The starting design is a 74-residue minibinder that lies against its target, a PaaI family thioesterase from a Chloroflexota bacterium, with one strand and one helix. Every structure here is a model, and every effect on binding is computed from those models rather than measured.

Target: MGGLRDPPRGRGALPRRRTAGARADDLLAATRRGDLVSAAAGPLFDVFGVEVEELGEGYARLAVERSRMPLRGVRNSLNGGVVASLADAAMQLCTETVLRPGERPGPTLELSVSYLSSARGDRTTAEARLLRRGGRLAVGDVEIRDASDGAINAKARVTCGIRRDGDTGTSESTGGNQ

Starting design: MTIIIDIDADRDGDDPDNDIIIARLRLLVVTDEDNNDELIHRRIYPALIRAFDDFIESKADRATFIFTFPSSSS

Modelled complex:
Amino acid sequence: MGGLRDPPRGRGALPRRRTAGARADDLLAATRRGDLVSAAAGPLFDVFGVEVEELGEGYARLAVERSRMPLRGVRNSLNGGVVASLADAAMQLCTETVLRPGERPGPTLELSVSYLSSARGDRTTAEARLLRRGGRLAVGDVEIRDASDGAINAKARVTCGIRRDGDTGTSESTGGNQ
Amino acid sequence: MTIIIDIDADRDGDDPDNDIIIARLRLLVVTDEDNNDELIHRRIYPALIRAFDDFIESKADRATFIFTFPSSSS
């Protein structure tokens, strides 16, 4: 035997296990109808051909096929900025699964990505898992993996905001010169 | 709003593709709570892609990119 190592398989070969809750089911249906689930995810969904594979409470899994990327280059891997964008989009959807009535996703505030191996697989997944949500912030981890064998291409930590309807701070009276 | 992207990479001189072995990216968004969040999110992904493309072409081991958007000014 060659002695060295296959990358770790995914999470113990678990199937697409997370059964979506009622909110996650609604979000998944909206993304598949082309209704925008999150404004932040729209450009990524349109440009990169991103698919939503699964949503659950505090969980989201997205996928992208490398052959459908508009930026397929001579290196045959996903661009690192695309990988980072995919991680953020996965976390944004993950956060949406735990929003309460009257809440909306806020902006991404901080994103850290460690790139561990090139994303050269035909299909790459981004799995976001919520670590904690407070009243105004959500923090989660995202793993970027080759869908065929679960090898980790990158791992990210994301902090994003949670906004409430009416938290804009913008005056409703006729404002300045607008 | 300001988007700050810092990229740091270790490149393998022995790799025939001269590719990155390990890298990290940090993104920080400094924004006013008065801003429209949907517009802010639409700027982040192009910034990440542009920054990484520029970083790769620069062949530097580290770079910081700053994108400033006057979303709350007239």
């Amino acid at each position: 035997m060659g002695g060295l190592r296959d990358p770790p398989r995914g999470r113990g070969a678990l199937p697409r296990r997370r059964t979506a809750g009622a909110r996650a089911d609604d979000l998944l249906a909206a993304t598949r109808r082309g209704d925008l689930v999150s404004a932040a995810a729209g450009p990524l969904f349109d440009v990169f051909g991103v698919e939503v594979e699964e949503l659950g409470e505090g969980y989201a899994r997205l996928a992208v096929e490398r052959s459908r990327m508009p930026l397929r280059g001579v290196r045959n891997s996903l661009n690192g900025g695309v990988v980072a964008s995919l991680a953020d989009a996965a976390m944004q959807l993950c956060t949406e699964t735990v929003l309460r009535p009257g809440e909306r996703p806020g902006p991404t505030l901080e994103l850290s990505v460690s790139y561990l191996s090139s994303a050269r697989g035909d299909r790459t997944t981004a799995e976001a898992r919520l670590l904690r949500r407070g009243g105004r912030l959500a923090v989660g981890d995202v793993e970027i993996r080759d869908a065929s064998d679960g090898a980790i291409n990158a791992k990210a930590r994301v902090t994003c905001g949670i906004r409430r309807d009416g938290d804009t701070g913008t005056s409703e009276s006729t404002g300045g010169n607008q | 709003m300001t988007i700050i992207i810092d990229i740091d990479a270790d490149r393998d001189g022995d790799d025939p593709d001269n590719d990155i072995i390990i890298a990290r990216l940090r993104l920080l968004v400094v924004t006013d709570e008065d801003n429209n969040d949907e517009l802010i999110h639409r700027r982040i992904y192009p910034a990440l892609i542009r920054a990484f493309d520029d970083f790769i072409e620069s062949k530097a081991d580290r770079a910081t990119f700053i994108f400033t958007f006057p979303s709350s000014s007239s």

The binder's second strand extends the target's sheet, with A23, L25, L27 and V29 forming backbone hydrogen bonds to target Y115, V113, L111 and L109, respectively. Along the binder's helix, D37 forms a salt bridge with target R163, Y45 hydrogen-bonds to target D88, and L48, I49 and F52 cover the target helix around G81. Each candidate is made from, and compared with, the best design so far, the incumbent.

## Candidate 1

With A23V and L27F, predicted affinity falls sharply. The binder's strand slips by two residues: position 27 leaves target L111 for T108 and L109, while binder L25 moves from target Y115 to L111 and binder V29 loses its backbone bond. The new pairing may fit these side chains poorly. The starting design remains the incumbent.

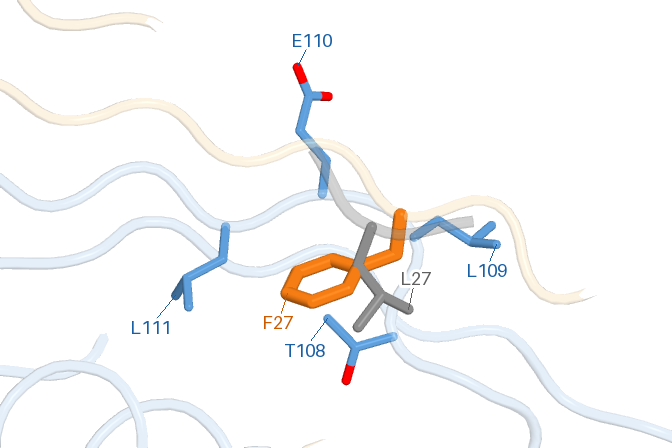
L27F (old side chain gray, new orange) is shown with target T108, L109, E110 and L111 (blue), the old binder overlaid on the new pose. Only one of the repeated predictions is pictured each time, with dashes for its possible hydrogen bonds; a bond that most other predictions lack is treated as absent in the text.

## Candidate 2

I22W and A23G leave predicted affinity about level. Position 22 only grazes target Y115 before and after. Glycine at 23 gives up packing on that ring but keeps the backbone bond, suggesting that alanine's methyl group adds little. Neither swap is kept.

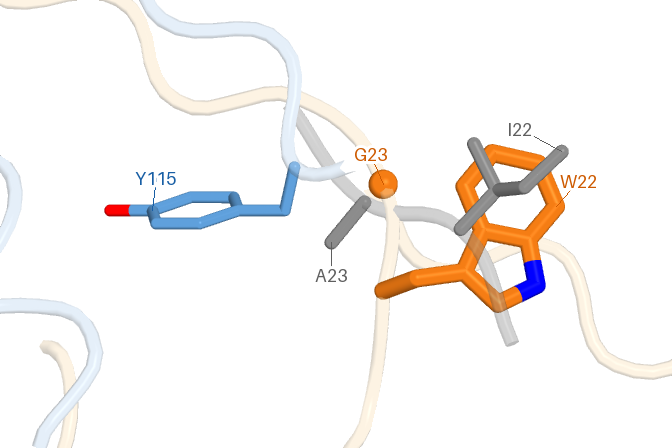
A23G and I22W are shown with target Y115.

## Candidate 3

Predicted affinity rises with L25Y and R42A. The strand shifts register, bringing binder I21 opposite target Y115. Where leucine packed on Y115, tyrosine packs on target A84, L111 and V113 and hydrogen-bonds to Y115. A ring with a polar tip plausibly suits this mostly nonpolar patch. Position 42, however, also changes, from brushing target A39 to packing on P43, so the credit cannot be divided. This candidate becomes the incumbent.

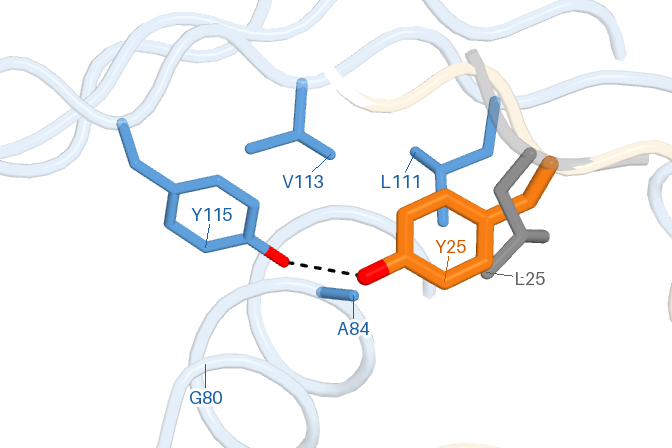
L25Y is shown with target G80, A84, L111, V113 and Y115, the old binder overlaid on the new pose.

## Candidate 4

R24S and F52N bring a large fall in predicted affinity. Position 24 has little contact either way. Asparagine at 52 stays over target G80 and G81 and gains a hydrogen bond to N79, but loses phenylalanine's packing on Y115. Glycines leave a flat surface that a ring can cover, which a small amide probably cannot match.

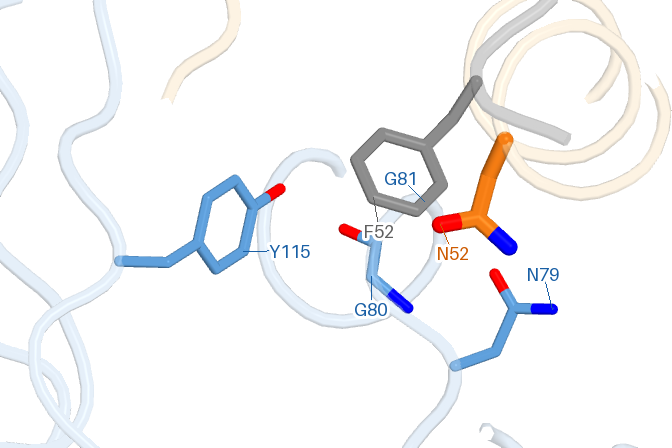
F52N is shown with target N79, G80, G81 and Y115.

## Candidate 5

After D19Q and I20Y, predicted affinity is essentially unchanged. Loop position 19 loses a faint contact with target Y115, and tyrosine at 20 skims target Y115 and L116 much as isoleucine did. The incumbent stays.

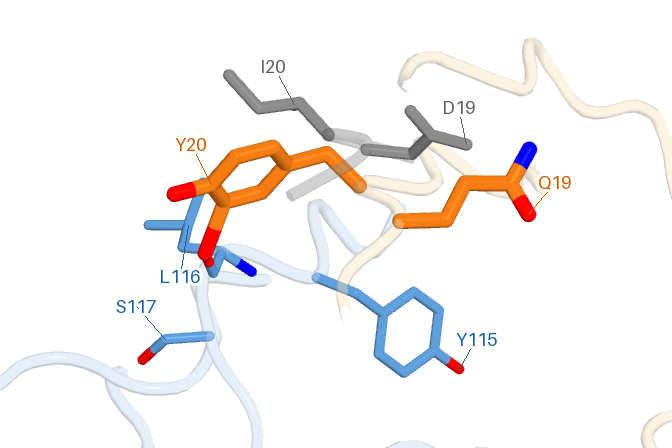
I20Y and D19Q are shown with target Y115, L116 and S117.

## Candidate 6

Combining I22K with Y45R makes predicted affinity rise. Arginine replaces tyrosine's hydrogen bond to target D88 with a salt bridge, still packs on S85 and A89, and bonds to the backbone of A39. Its long stem and charged tip seem suited to an acid among small residues. Lysine at 22 loses isoleucine's packing on target S114, and the pose shifts, bringing binder D15 to target S118 and binder P16 to target R75. Both swaps pass into the new incumbent, their separate effects unknown.

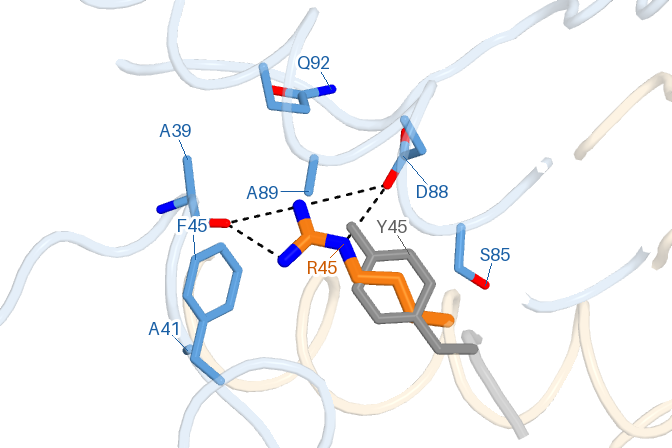
Y45R is shown with target A39, A41, F45, S85, D88, A89 and Q92.

## Candidate 7

Y25L and R45Y restore two starting residues, and predicted affinity falls steeply. The strand returns to its original register, position 25 loses its packing on target A84, L111 and V113, and the salt bridge to target D88 reverts to a hydrogen bond. Binder K22 and A42 are still present, so Y25 and R45 appear to matter, at least as a pair.

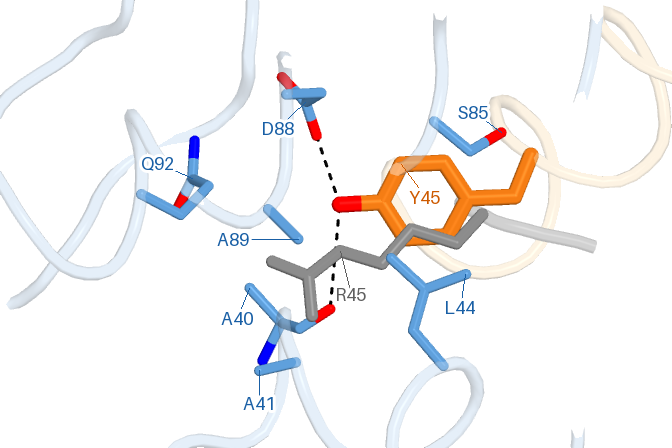
R45Y is shown with target A40, A41, L44, S85, D88, A89 and Q92.

## Candidate 8

Predicted affinity falls with K22V and D37Y. Valine regains packing on target S114, but tyrosine at 37 trades salt bridges with target R104 and R163 for packing on P105. Removing an acid from between two arginines is the likelier cost.

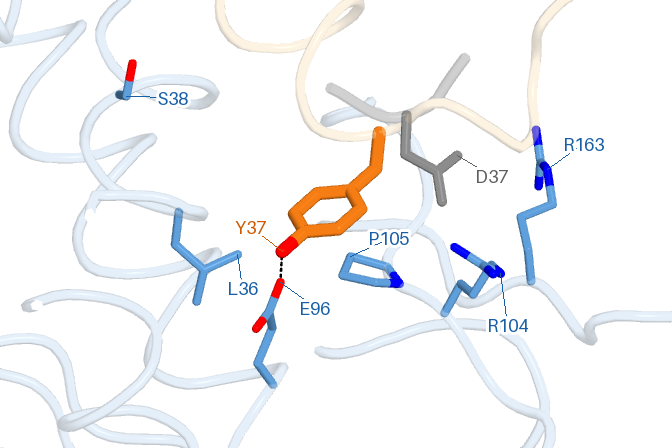
D37Y is shown with target L36, S38, E96, R104, P105 and R163.

## Candidate 9

A23M with E38A makes no appreciable difference to predicted affinity. Methionine keeps the backbone bond to target V113 and adds packing on Y115, while alanine packs on target L36 and S38 as glutamate did. The binder's loop loses contacts with target R75 and S118, so these may be dispensable or offset by gains along the strand. The incumbent is retained.

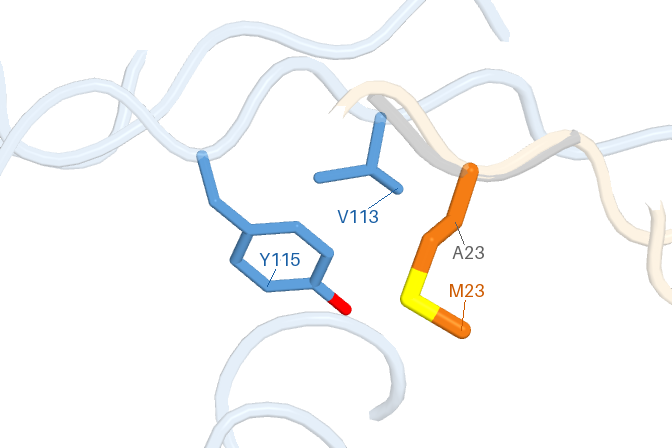
A23M is shown with target V113 and Y115.

## Candidate 10

For A42V and L48F, the fall in predicted affinity is large. Valine loses alanine's packing on target A41. Phenylalanine packs on target A84, S85, D88 and L111, where leucine made only light contact, yet binder R45 loses its packing on target A89. The ring may crowd the arginine's site, though valine could also be responsible.

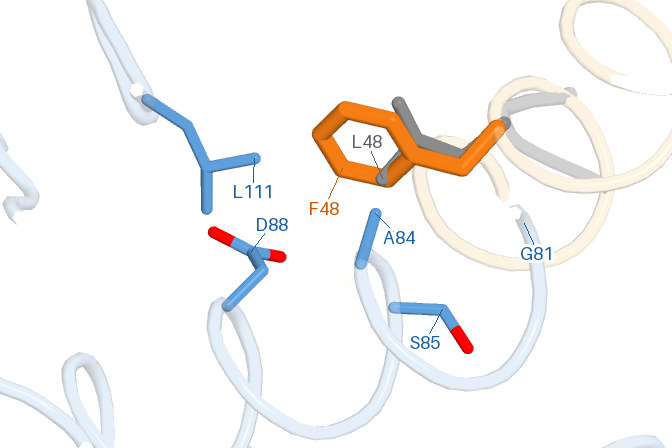
L48F is shown with target G81, A84, S85, D88 and L111.

## Candidate 11

P16G and I49L make predicted affinity fall. Glycine loses proline's packing on target R75 and may loosen the loop, where binder D15 and D17 also lose contacts. Leucine at 49 meets target G81 and V82 just as isoleucine did.

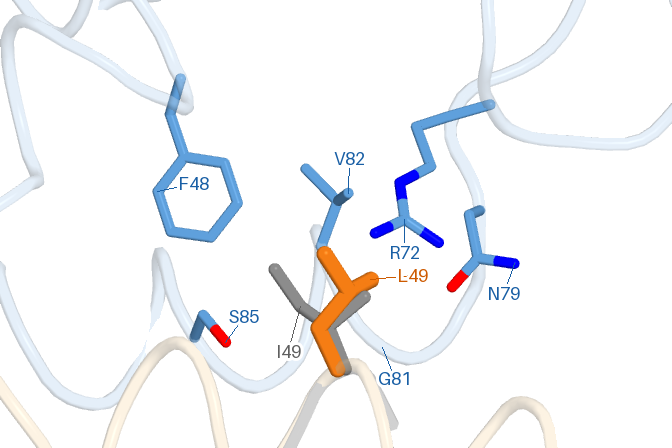
I49L is shown with target F48, R72, N79, G81, V82 and S85.

## Candidate 12

Under Y25N and R26Q, predicted affinity falls a long way. The model no longer places the binder with confidence, so new contacts cannot be described. Binder R26 only brushed target L109 and E110, making the loss of the well-packed tyrosine the more probable cause.

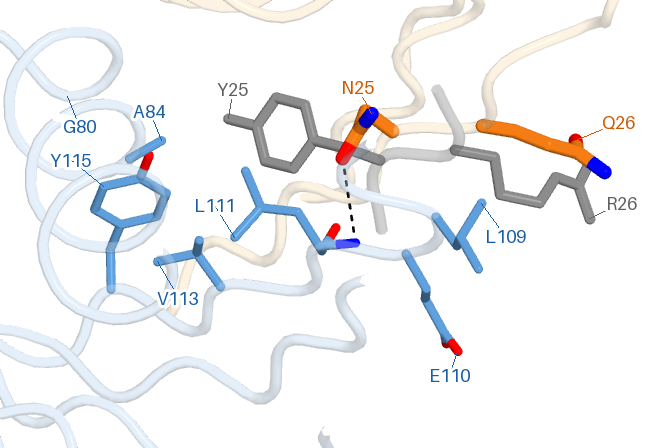
Y25N and R26Q are shown with target G80, A84, L109, E110, L111, V113 and Y115.

## Candidate 13

The swaps E38Y and I49L lead to a fall in predicted affinity. Tyrosine adds target V37 to the contacts with L36 and S38, leucine again meets target G81 and V82, and the binder's loop loses contacts with target R75 and S118. These changes offer no clear explanation. Both candidates carrying I49L fall, hinting that isoleucine's shape fits better.

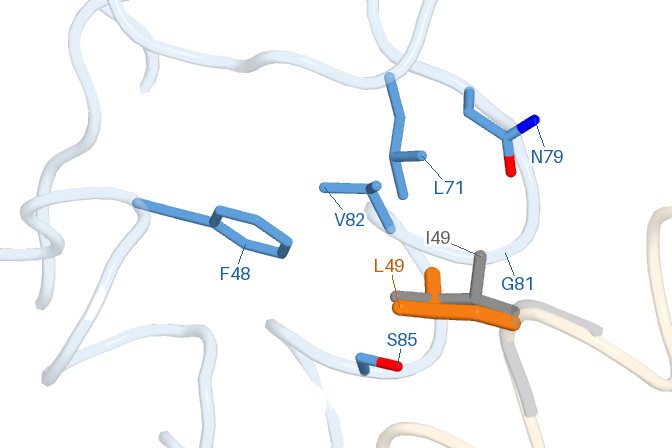
I49L is shown with target F48, L71, N79, G81, V82 and S85.

## Candidate 14

Predicted affinity falls heavily with R45V and F52N. The pose shifts, and valine packs on target L44 and S85 but has no charge to pair with D88. Asparagine again loses packing on target Y115. Since candidate 4 also falls far with F52N, the cost of valine itself is uncertain.

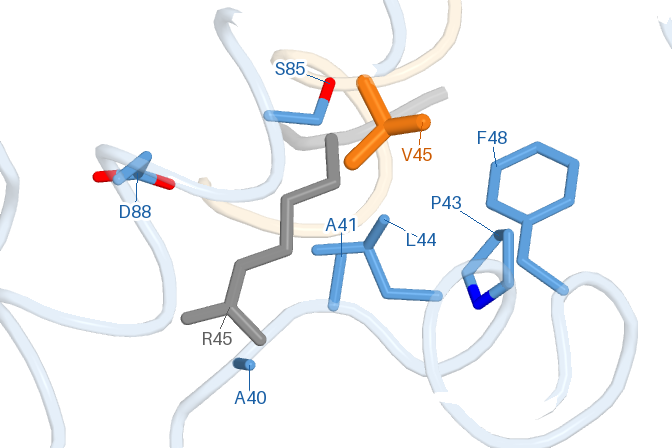
R45V is shown with target A40, A41, P43, L44, F48, S85 and D88.

## Candidate 15

With A42L and E57S, predicted affinity falls. Leucine packs on target A41 as alanine did, position 57 has no lasting contact in either form, and the binder's loop rearranges near target S118. The contacts do not account for the fall.

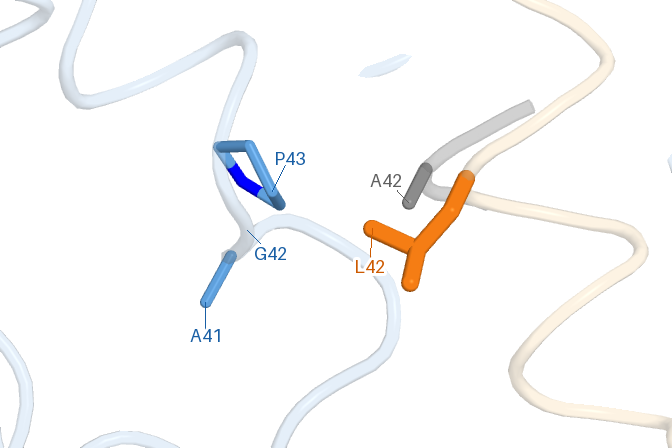
A42L is shown with target A41, G42 and P43.

## Candidate 16

D17E and N35I produce a steep fall in predicted affinity, along with a shift in pose. Glutamate gives up aspartate's hydrogen bonds to the backbone of target V74 and R75 for one to S77. Isoleucine loses asparagine's bond to target R104, although its backbone bonds to R163. Short polar side chains may suit these loops better, but either swap could explain the result.

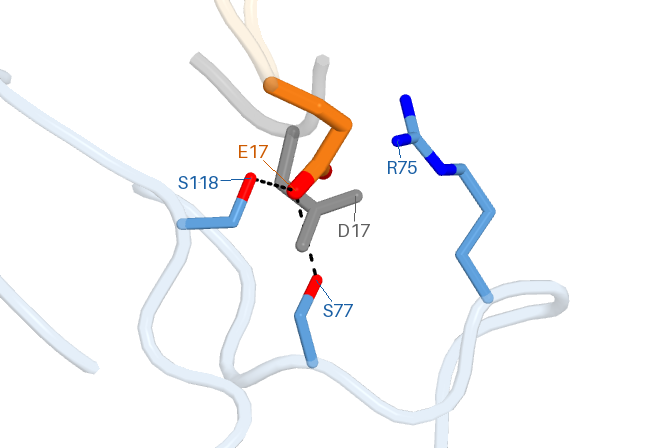
D17E is shown with target R75, S77 and S118, the old binder overlaid on the new pose.

## What the target favors

Candidate 6 is the best design overall. It carries I22K, L25Y, R42A and Y45R, its modelled interface is confident, and its predicted affinity is far above that of the start.

Final design: MTIIIDIDADRDGDDPDNDIIKARYRLLVVTDEDNNDELIHARIRPALIRAFDDFIESKADRATFIFTFPSSSS

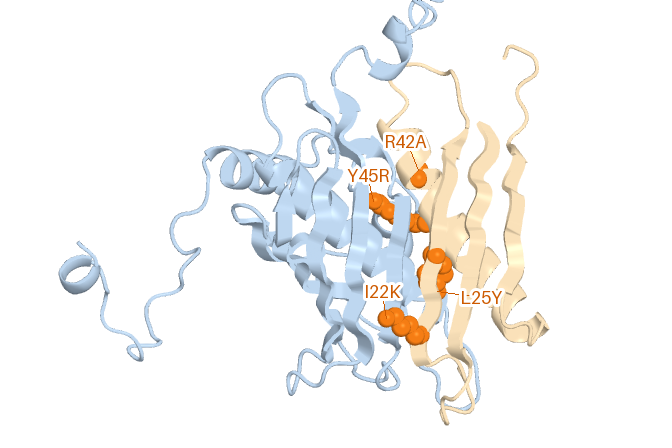
The final complex is shown with the target pale blue, the binder pale orange and the side chains that differ from the start as orange spheres.

The predictions favor a binder strand that pairs through positions 21, 23, 25 and 27 with target Y115, V113, L111 and L109. At 25 they favor tyrosine, covering target A84, L111 and V113 while bonding to Y115. On the helix they favor arginine at 45 for target D88, an acid at 37 for target R104 and R163, and an aromatic ring at 52 over target G80, G81 and Y115. With weaker support, they favor keeping binder A42 and I49, along with D17 and N35 in the loops. Binder positions 19, 20, 22 and 23 appear more tolerant.

Because the swaps come in pairs, each preference is an inference. The predictions argue against shrinking the rings at 25 and 52, removing the charges at 37 and 45, or adding bulk at 42 and 48.